The target is EcaC from Kibdelosporangium sp. MJ126-NF4.

Target sequence: MGMAARPIMQQPVDEKDHQRVREIVAEMDAALADLDATRFDARFTADAVFTTPAGQRFVGWEDITAYHQQALAAAPDGYRSHYTIDRLAFPTTDVAVVWVRQQVSLAEGTFSNVGTWVLIKKENTWWIHTIQNTGVK

Starting minibinder sequence: GKYSAEDIEALEKLVAGNPEMLYLVESAAKEVEKLEKVAEQLDDEFKEKLSDLAKRFIEAVKAGDEAAAREVLREIYQLAAETI

Every structure and every effect on binding described here is a computer prediction, and none has been measured.

Problem: The starting binder is the first reference. What happens with arginine in place of its Tyr23 and proline in place of its Glu82?

Solution: The swaps are predicted to impair binding severely, and no reliable pose emerges. Tyr23 had hydrogen-bonded to target Glu108, while Glu82 had made backbone hydrogen bonds with target Thr52 and Ala54. Proline lacks an amide hydrogen and distorts helices, so it may disrupt this pairing, though neither swap is tested alone.

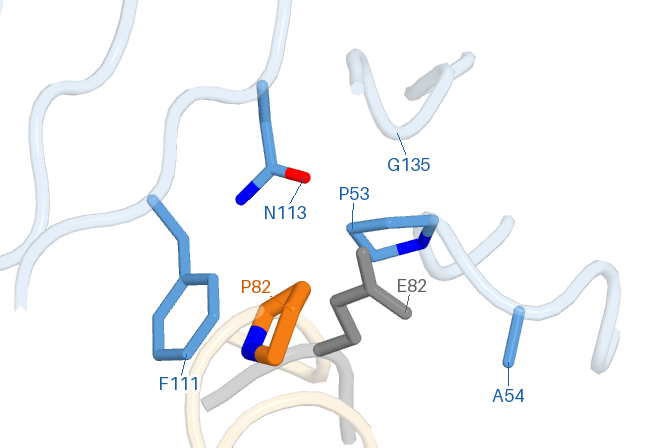
Proline (new, orange) in place of Glu82 (old, gray), with target Pro53, Ala54 and Phe111 in blue. Only one of the repeated predictions is pictured each time, with dashes for its possible hydrogen bonds; only those that persist from model to model count as bonds in the text.

Problem: How does the binder fare with lysine in place of Leu14 and methionine in place of Tyr77?

Solution: This round brings a predicted gain and becomes the reference. Position 14 makes no lasting target contact either way. Met77, in the fourth helix, lies against the same target loop residues as tyrosine did: Pro76, Asp77, Leu106, Ala107 and Glu108. Binder Ile84 picks up target Ala71 as binder Ala81 loses target Leu106, but the contacts offer no clear explanation.

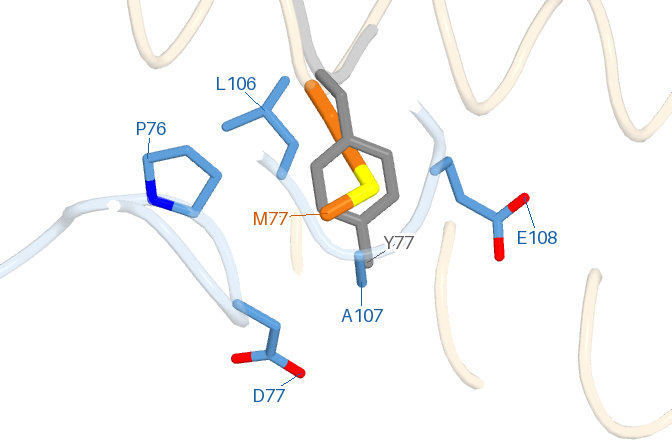
Methionine in place of Tyr77, with target Pro76, Asp77 and Leu106 to Glu108.

Problem: What follows from arginine in place of Lys30 and methionine in place of Gln41, both in the binder's second helix?

Solution: The pair is predicted to improve binding and is carried into the reference. Arg30 preserves the salt bridge to target Asp77. Met41 gives up a hydrogen bond to target Gln70 but still rests against it and target Tyr67. A nonpolar chain may suit that aromatic ring, although either swap could be responsible.

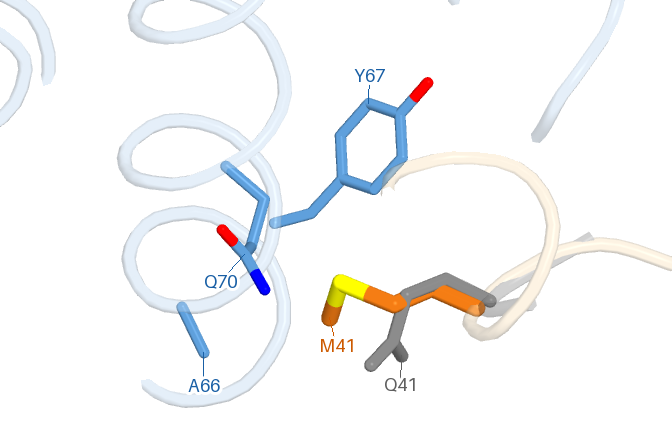
Methionine in place of Gln41, beside target Ala66, Tyr67 and Gln70.

Problem: Does it matter if the binder has alanine in place of Glu33 and glutamine in place of Glu40?

Solution: Predicted binding is essentially unchanged, so the reference stands. Neither position consistently touches the target, before or after, which probably explains why both charges can go.

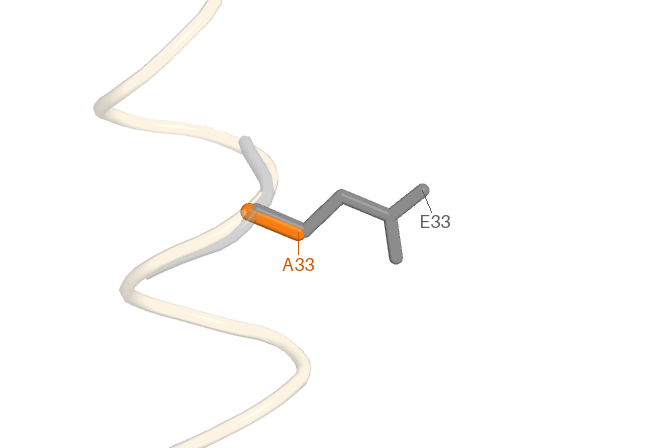
Alanine in place of Glu33, with no target residue near enough to draw.

Problem: What comes of glutamate in place of Gln78 and methionine in place of the terminal Ile84?

Solution: There is no appreciable predicted change, and neither swap is kept. Glu78 stays against target Phe111. Met84 loses contact with target Ala71 and a backbone hydrogen bond to target His68, but still meets target Leu72, Ala75 and Tyr79. This hydrophobic patch seems to accept either aliphatic chain.

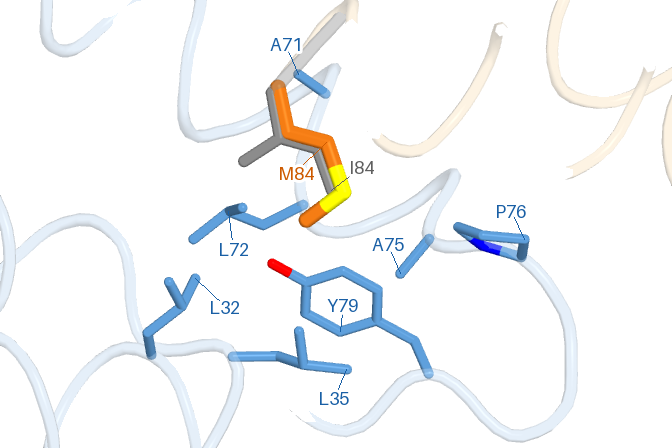
Methionine in place of Ile84, among target Ala71, Leu72, Ala75 and Tyr79.

Problem: How does a round with serine in place of Gly1 and alanine in place of Leu42 turn out?

Solution: Predicted binding holds level, and the reference remains. Position 1 is outside the interface. Shortening loop residue 42 keeps its contact with target Gln56 but drops target Tyr67. New hydrogen bonds from binder Lys37 and Glu40 to target Gln70 may offset this and the loss of binder Arg70's salt bridge to target Glu108.

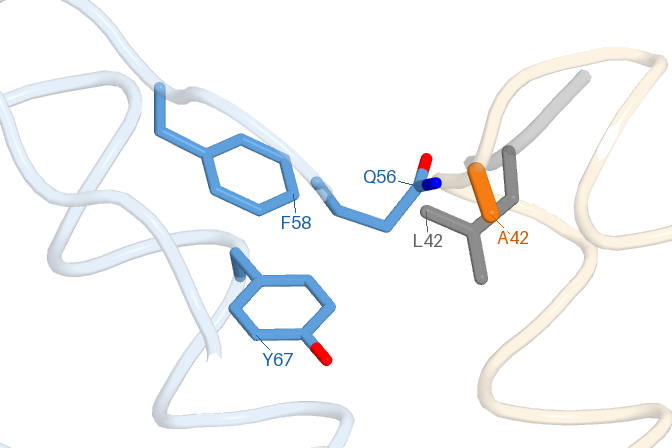
Alanine in place of Leu42, near target Gln56, Phe58 and Tyr67.

Problem: What if tyrosine returns in place of Met77, together with glutamate in place of Gln78?

Solution: The prediction is a draw, leaving the reference as it is. Tyr77 trades target Asp77 for target Phe111, and Glu78 adds a salt bridge to target Lys137. That bridge might mask a cost of tyrosine, or the earlier gain may owe little to methionine.

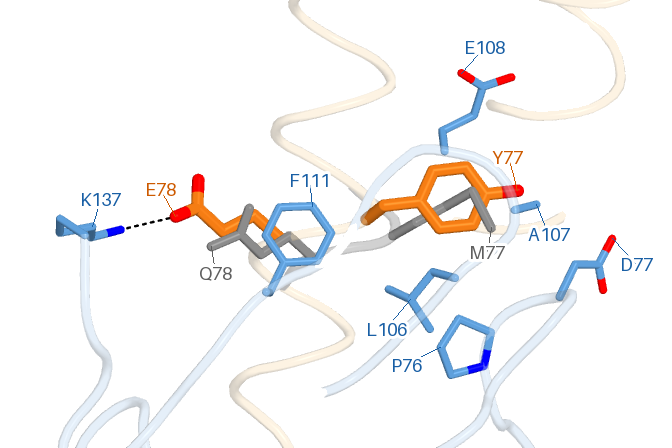
Tyrosine in place of Met77 and glutamate in place of Gln78, with target Pro76, Phe111 and Lys137.

Problem: What is the effect of asparagine in place of Glu31 and alanine in place of Val38?

Solution: A large predicted loss rules the pair out. Glu31 had leaned on target Pro76 and hydrogen-bonded to the backbone of target Asp77, despite their like charges. Asn31 only grazes the proline, and Ala38 scarcely reaches target Tyr67, where valine had rested. Shorter side chains plausibly leave the second helix poorly supported.

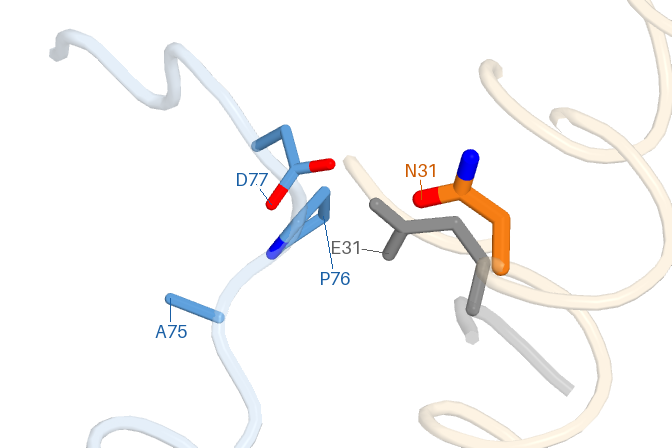
Asparagine in place of Glu31, beside target Ala75, Pro76 and Asp77.

Problem: How does the binder respond to glutamate in place of Ala10 and glutamine in place of Met77?

Solution: Binding is predicted to stay much the same, and the reference is retained. Position 10 remains clear of the target. Gln77 touches only target Pro76, giving up Asp77 and the Leu106 to Glu108 stretch. Methionine's broad contact therefore appears dispensable.

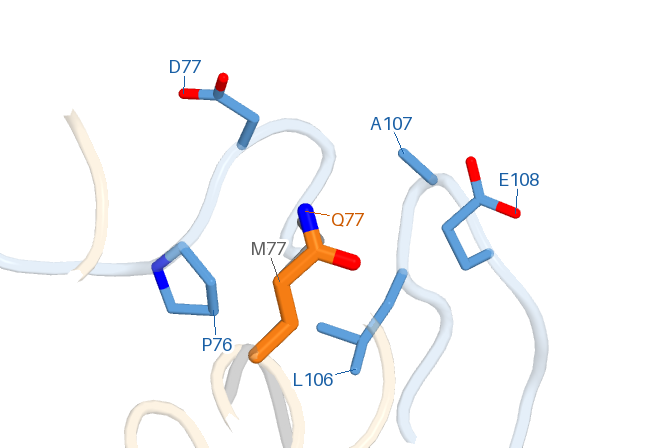
Glutamine in place of Met77, with target Pro76, Asp77 and Leu106 to Glu108.

Problem: Where does a round with glutamate in place of Leu73 and phenylalanine in place of Ile84 lead?

Solution: It is predicted to impair binding sharply and is dropped. Leu73 had nestled against target Glu108. Glu73 instead brings a like charge close, and binder Arg70 loses its salt bridge there. Phe84 keeps isoleucine's hydrophobic partners but not the backbone bond to target His68, a bond Met84 also lost without evident cost. Repulsion is a likely cause, though the bulkier ring may contribute.

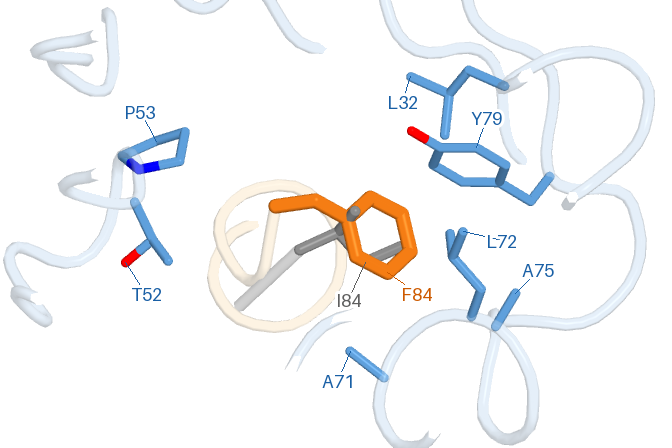
Phenylalanine in place of Ile84, among target Ala71, Leu72, Ala75 and Tyr79.

Problem: What results from tryptophan in place of Lys34 and alanine in place of Arg70?

Solution: Neither a gain nor a loss is predicted, so the reference carries on. The pose shifts, and the salt bridges from Lys34 to target Asp77 and from Arg70 to target Glu108 disappear. Trp34 hydrogen-bonds to the backbone of target Ala71 and spreads over target Ala74, Ala75, Pro76 and Tyr79. Its broad ring may compensate for the missing charge pairs.

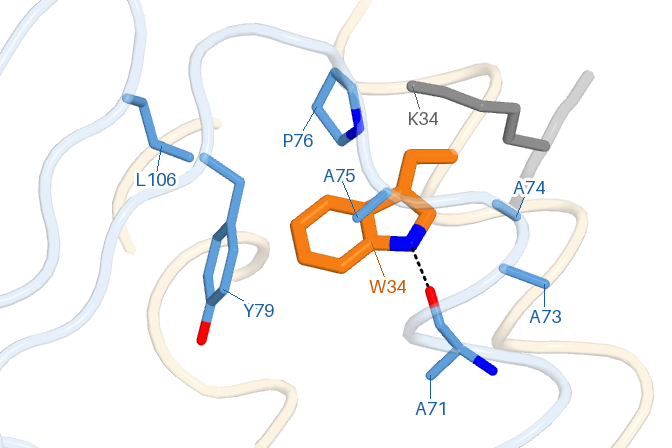
Tryptophan in place of Lys34, against target Ala71, Ala74, Pro76 and Tyr79.

Problem: What about asparagine in place of Glu31, now with glycine in place of Val38?

Solution: The predicted loss is large, and the reference is unchanged. Asn31 merely brushes target Pro76 and Glu108. Gly38 makes a backbone hydrogen bond to target Gln70 but has no side chain for target Tyr67. The binder shifts, and its Lys34 lets go of target Asp77. Asn31 features in two poor rounds, but always with a smaller residue 38, so their effects cannot be separated.

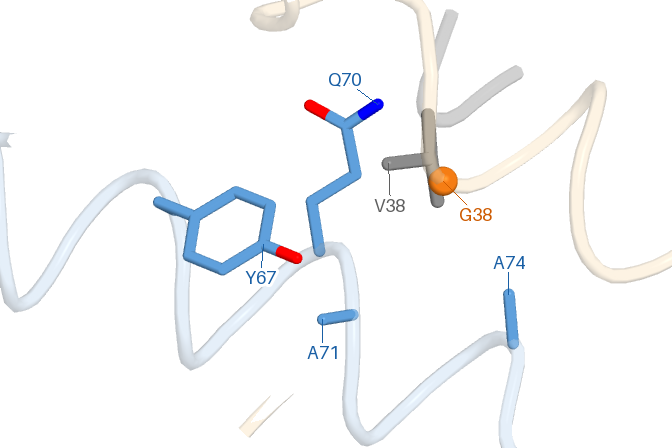
Glycine in place of Val38, near target Tyr67, Gln70 and Ala71.

Problem: What changes with histidine in place of Arg70 and leucine in place of Ala80?

Solution: Little changes in predicted binding, and the swaps are left behind. His70 offers target Glu108 a hydrogen bond instead of a salt bridge, again suggesting that this charge pair is optional. Leu80 sits on target Pro76 as alanine did, with apparently enough room for its bulk.

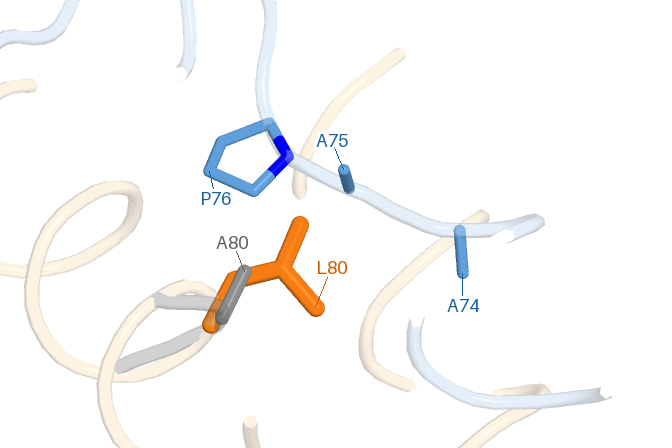
Leucine in place of Ala80, beside target Ala74, Ala75 and Pro76.

Problem: How do arginine in place of Glu31 and valine in place of Glu82 affect the binder?

Solution: Together they are predicted to impair binding greatly, and both are discarded. Arg31 might seem a natural partner for target Asp77, yet it touches that residue without a salt bridge and loses glutamate's backbone bond and contact with target Pro76. Val82 retains the backbone pairing with target Ala54 but no longer reaches target Phe111. Fit may matter more here than net charge.

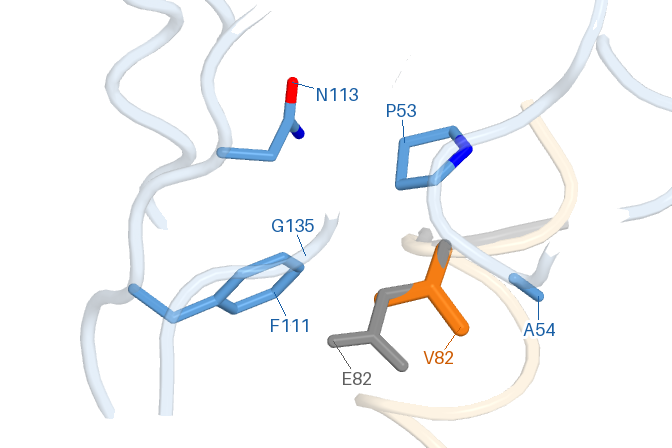
Valine in place of Glu82, with target Pro53, Ala54 and Phe111.

Problem: What do serine in place of Lys34 and proline in place of Met41 do?

Solution: They produce a steep predicted loss, so the reference stays. Ser34 hydrogen-bonds to the backbone of target Ala74, offering neither lysine's salt bridge nor tryptophan's surface. Pro41 still touches target Tyr67 and Gln70 but may distort the second helix, whose Glu31 loses its hold on target Pro76 and Asp77.

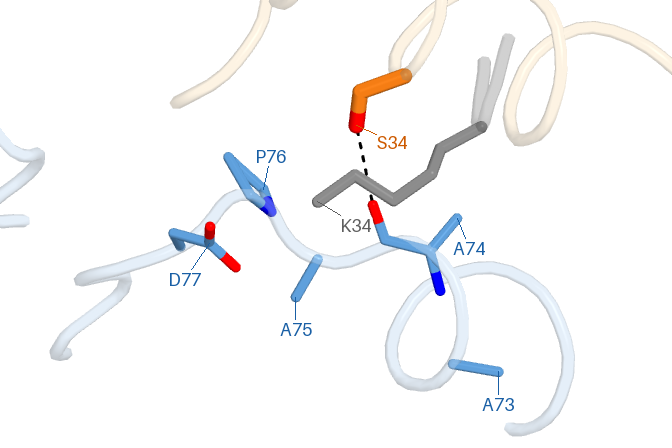
Serine in place of Lys34, near target Ala74, Ala75 and Asp77.

Problem: How does the fourth helix take proline in place of Ala80 and serine in place of Ala81?

Solution: Binding is predicted to be heavily impaired, and the pair is set aside. Pro80 keeps contact with target Pro76, while Ser81 keeps target Phe111 but loses target Tyr79. Farther off, binder Lys34 and Arg70 lose their salt bridges. Proline may bend the helix, and a hydroxyl may sit badly among these aromatic rings.

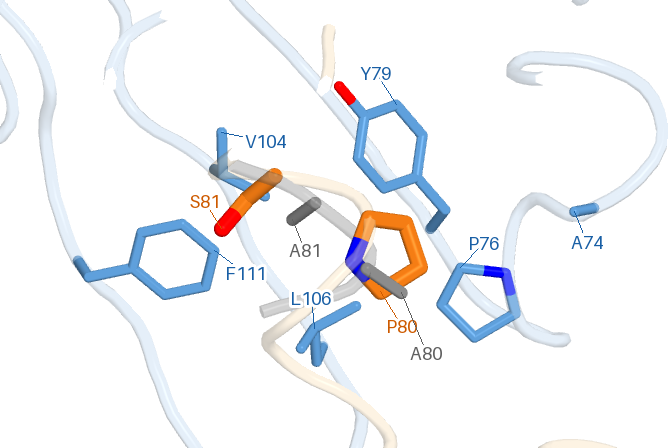
Proline in place of Ala80 and serine in place of Ala81, with target Pro76, Tyr79 and Phe111.

Problem: What happens with lysine in place of Ala80 and aspartate in place of Glu82?

Solution: The round gives a predicted loss and is not adopted. Lys80 stays on target Pro76 and adds a hydrogen bond to the backbone of target Ala74. Asp82, like valine, keeps target Pro53 and Ala54 but misses target Phe111. Glutamate's length may matter, although it is never replaced alone.

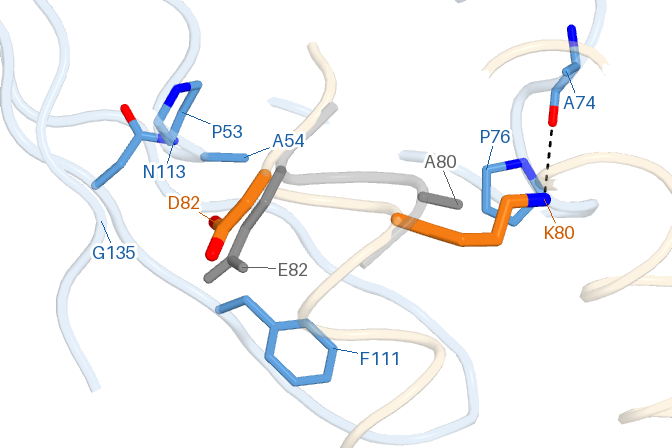
Lysine in place of Ala80 and aspartate in place of Glu82, with target Ala54, Ala74, Pro76 and Phe111.

The best design overall is the reference from the third round, carrying Lys14, Arg30, Met41 and Met77. It has a confidently modelled interface and is predicted to bind better than the starting binder.

Its sequence: GKYSAEDIEALEKKVAGNPEMLYLVESAAREVEKLEKVAEMLDDEFKEKLSDLAKRFIEAVKAGDEAAAREVLREIMQLAAETI

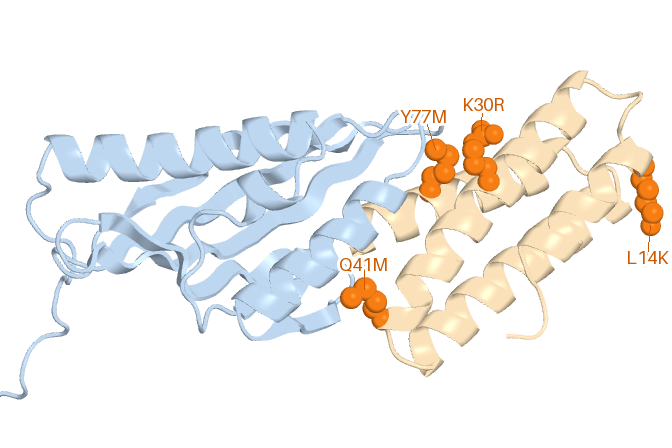
The final complex, with the target pale blue, the binder pale orange and the changed side chains as orange spheres.

The predictions favor a binder whose second and fourth helices both engage the target's Pro76 and Asp77 loop, though paired swaps make each preference tentative. On the second helix, they favor arginine at 30, glutamate at 31, a long or broad side chain at 34, and nonpolar Val38 and Met41 against target Tyr67. On the fourth helix and its tail, they favor leucine at 73, alanine or leucine at 80, alanine at 81, glutamate at 82 reaching target Phe111, and isoleucine or methionine at 84 against target Leu72 and Tyr79. Binder positions 42, 70, 77 and 78 appear more forgiving. The changes to avoid are proline in the contacting helices, shorter side chains at 31, 34, 38 and 82, arginine at 31, and a negative charge at 73 facing target Glu108.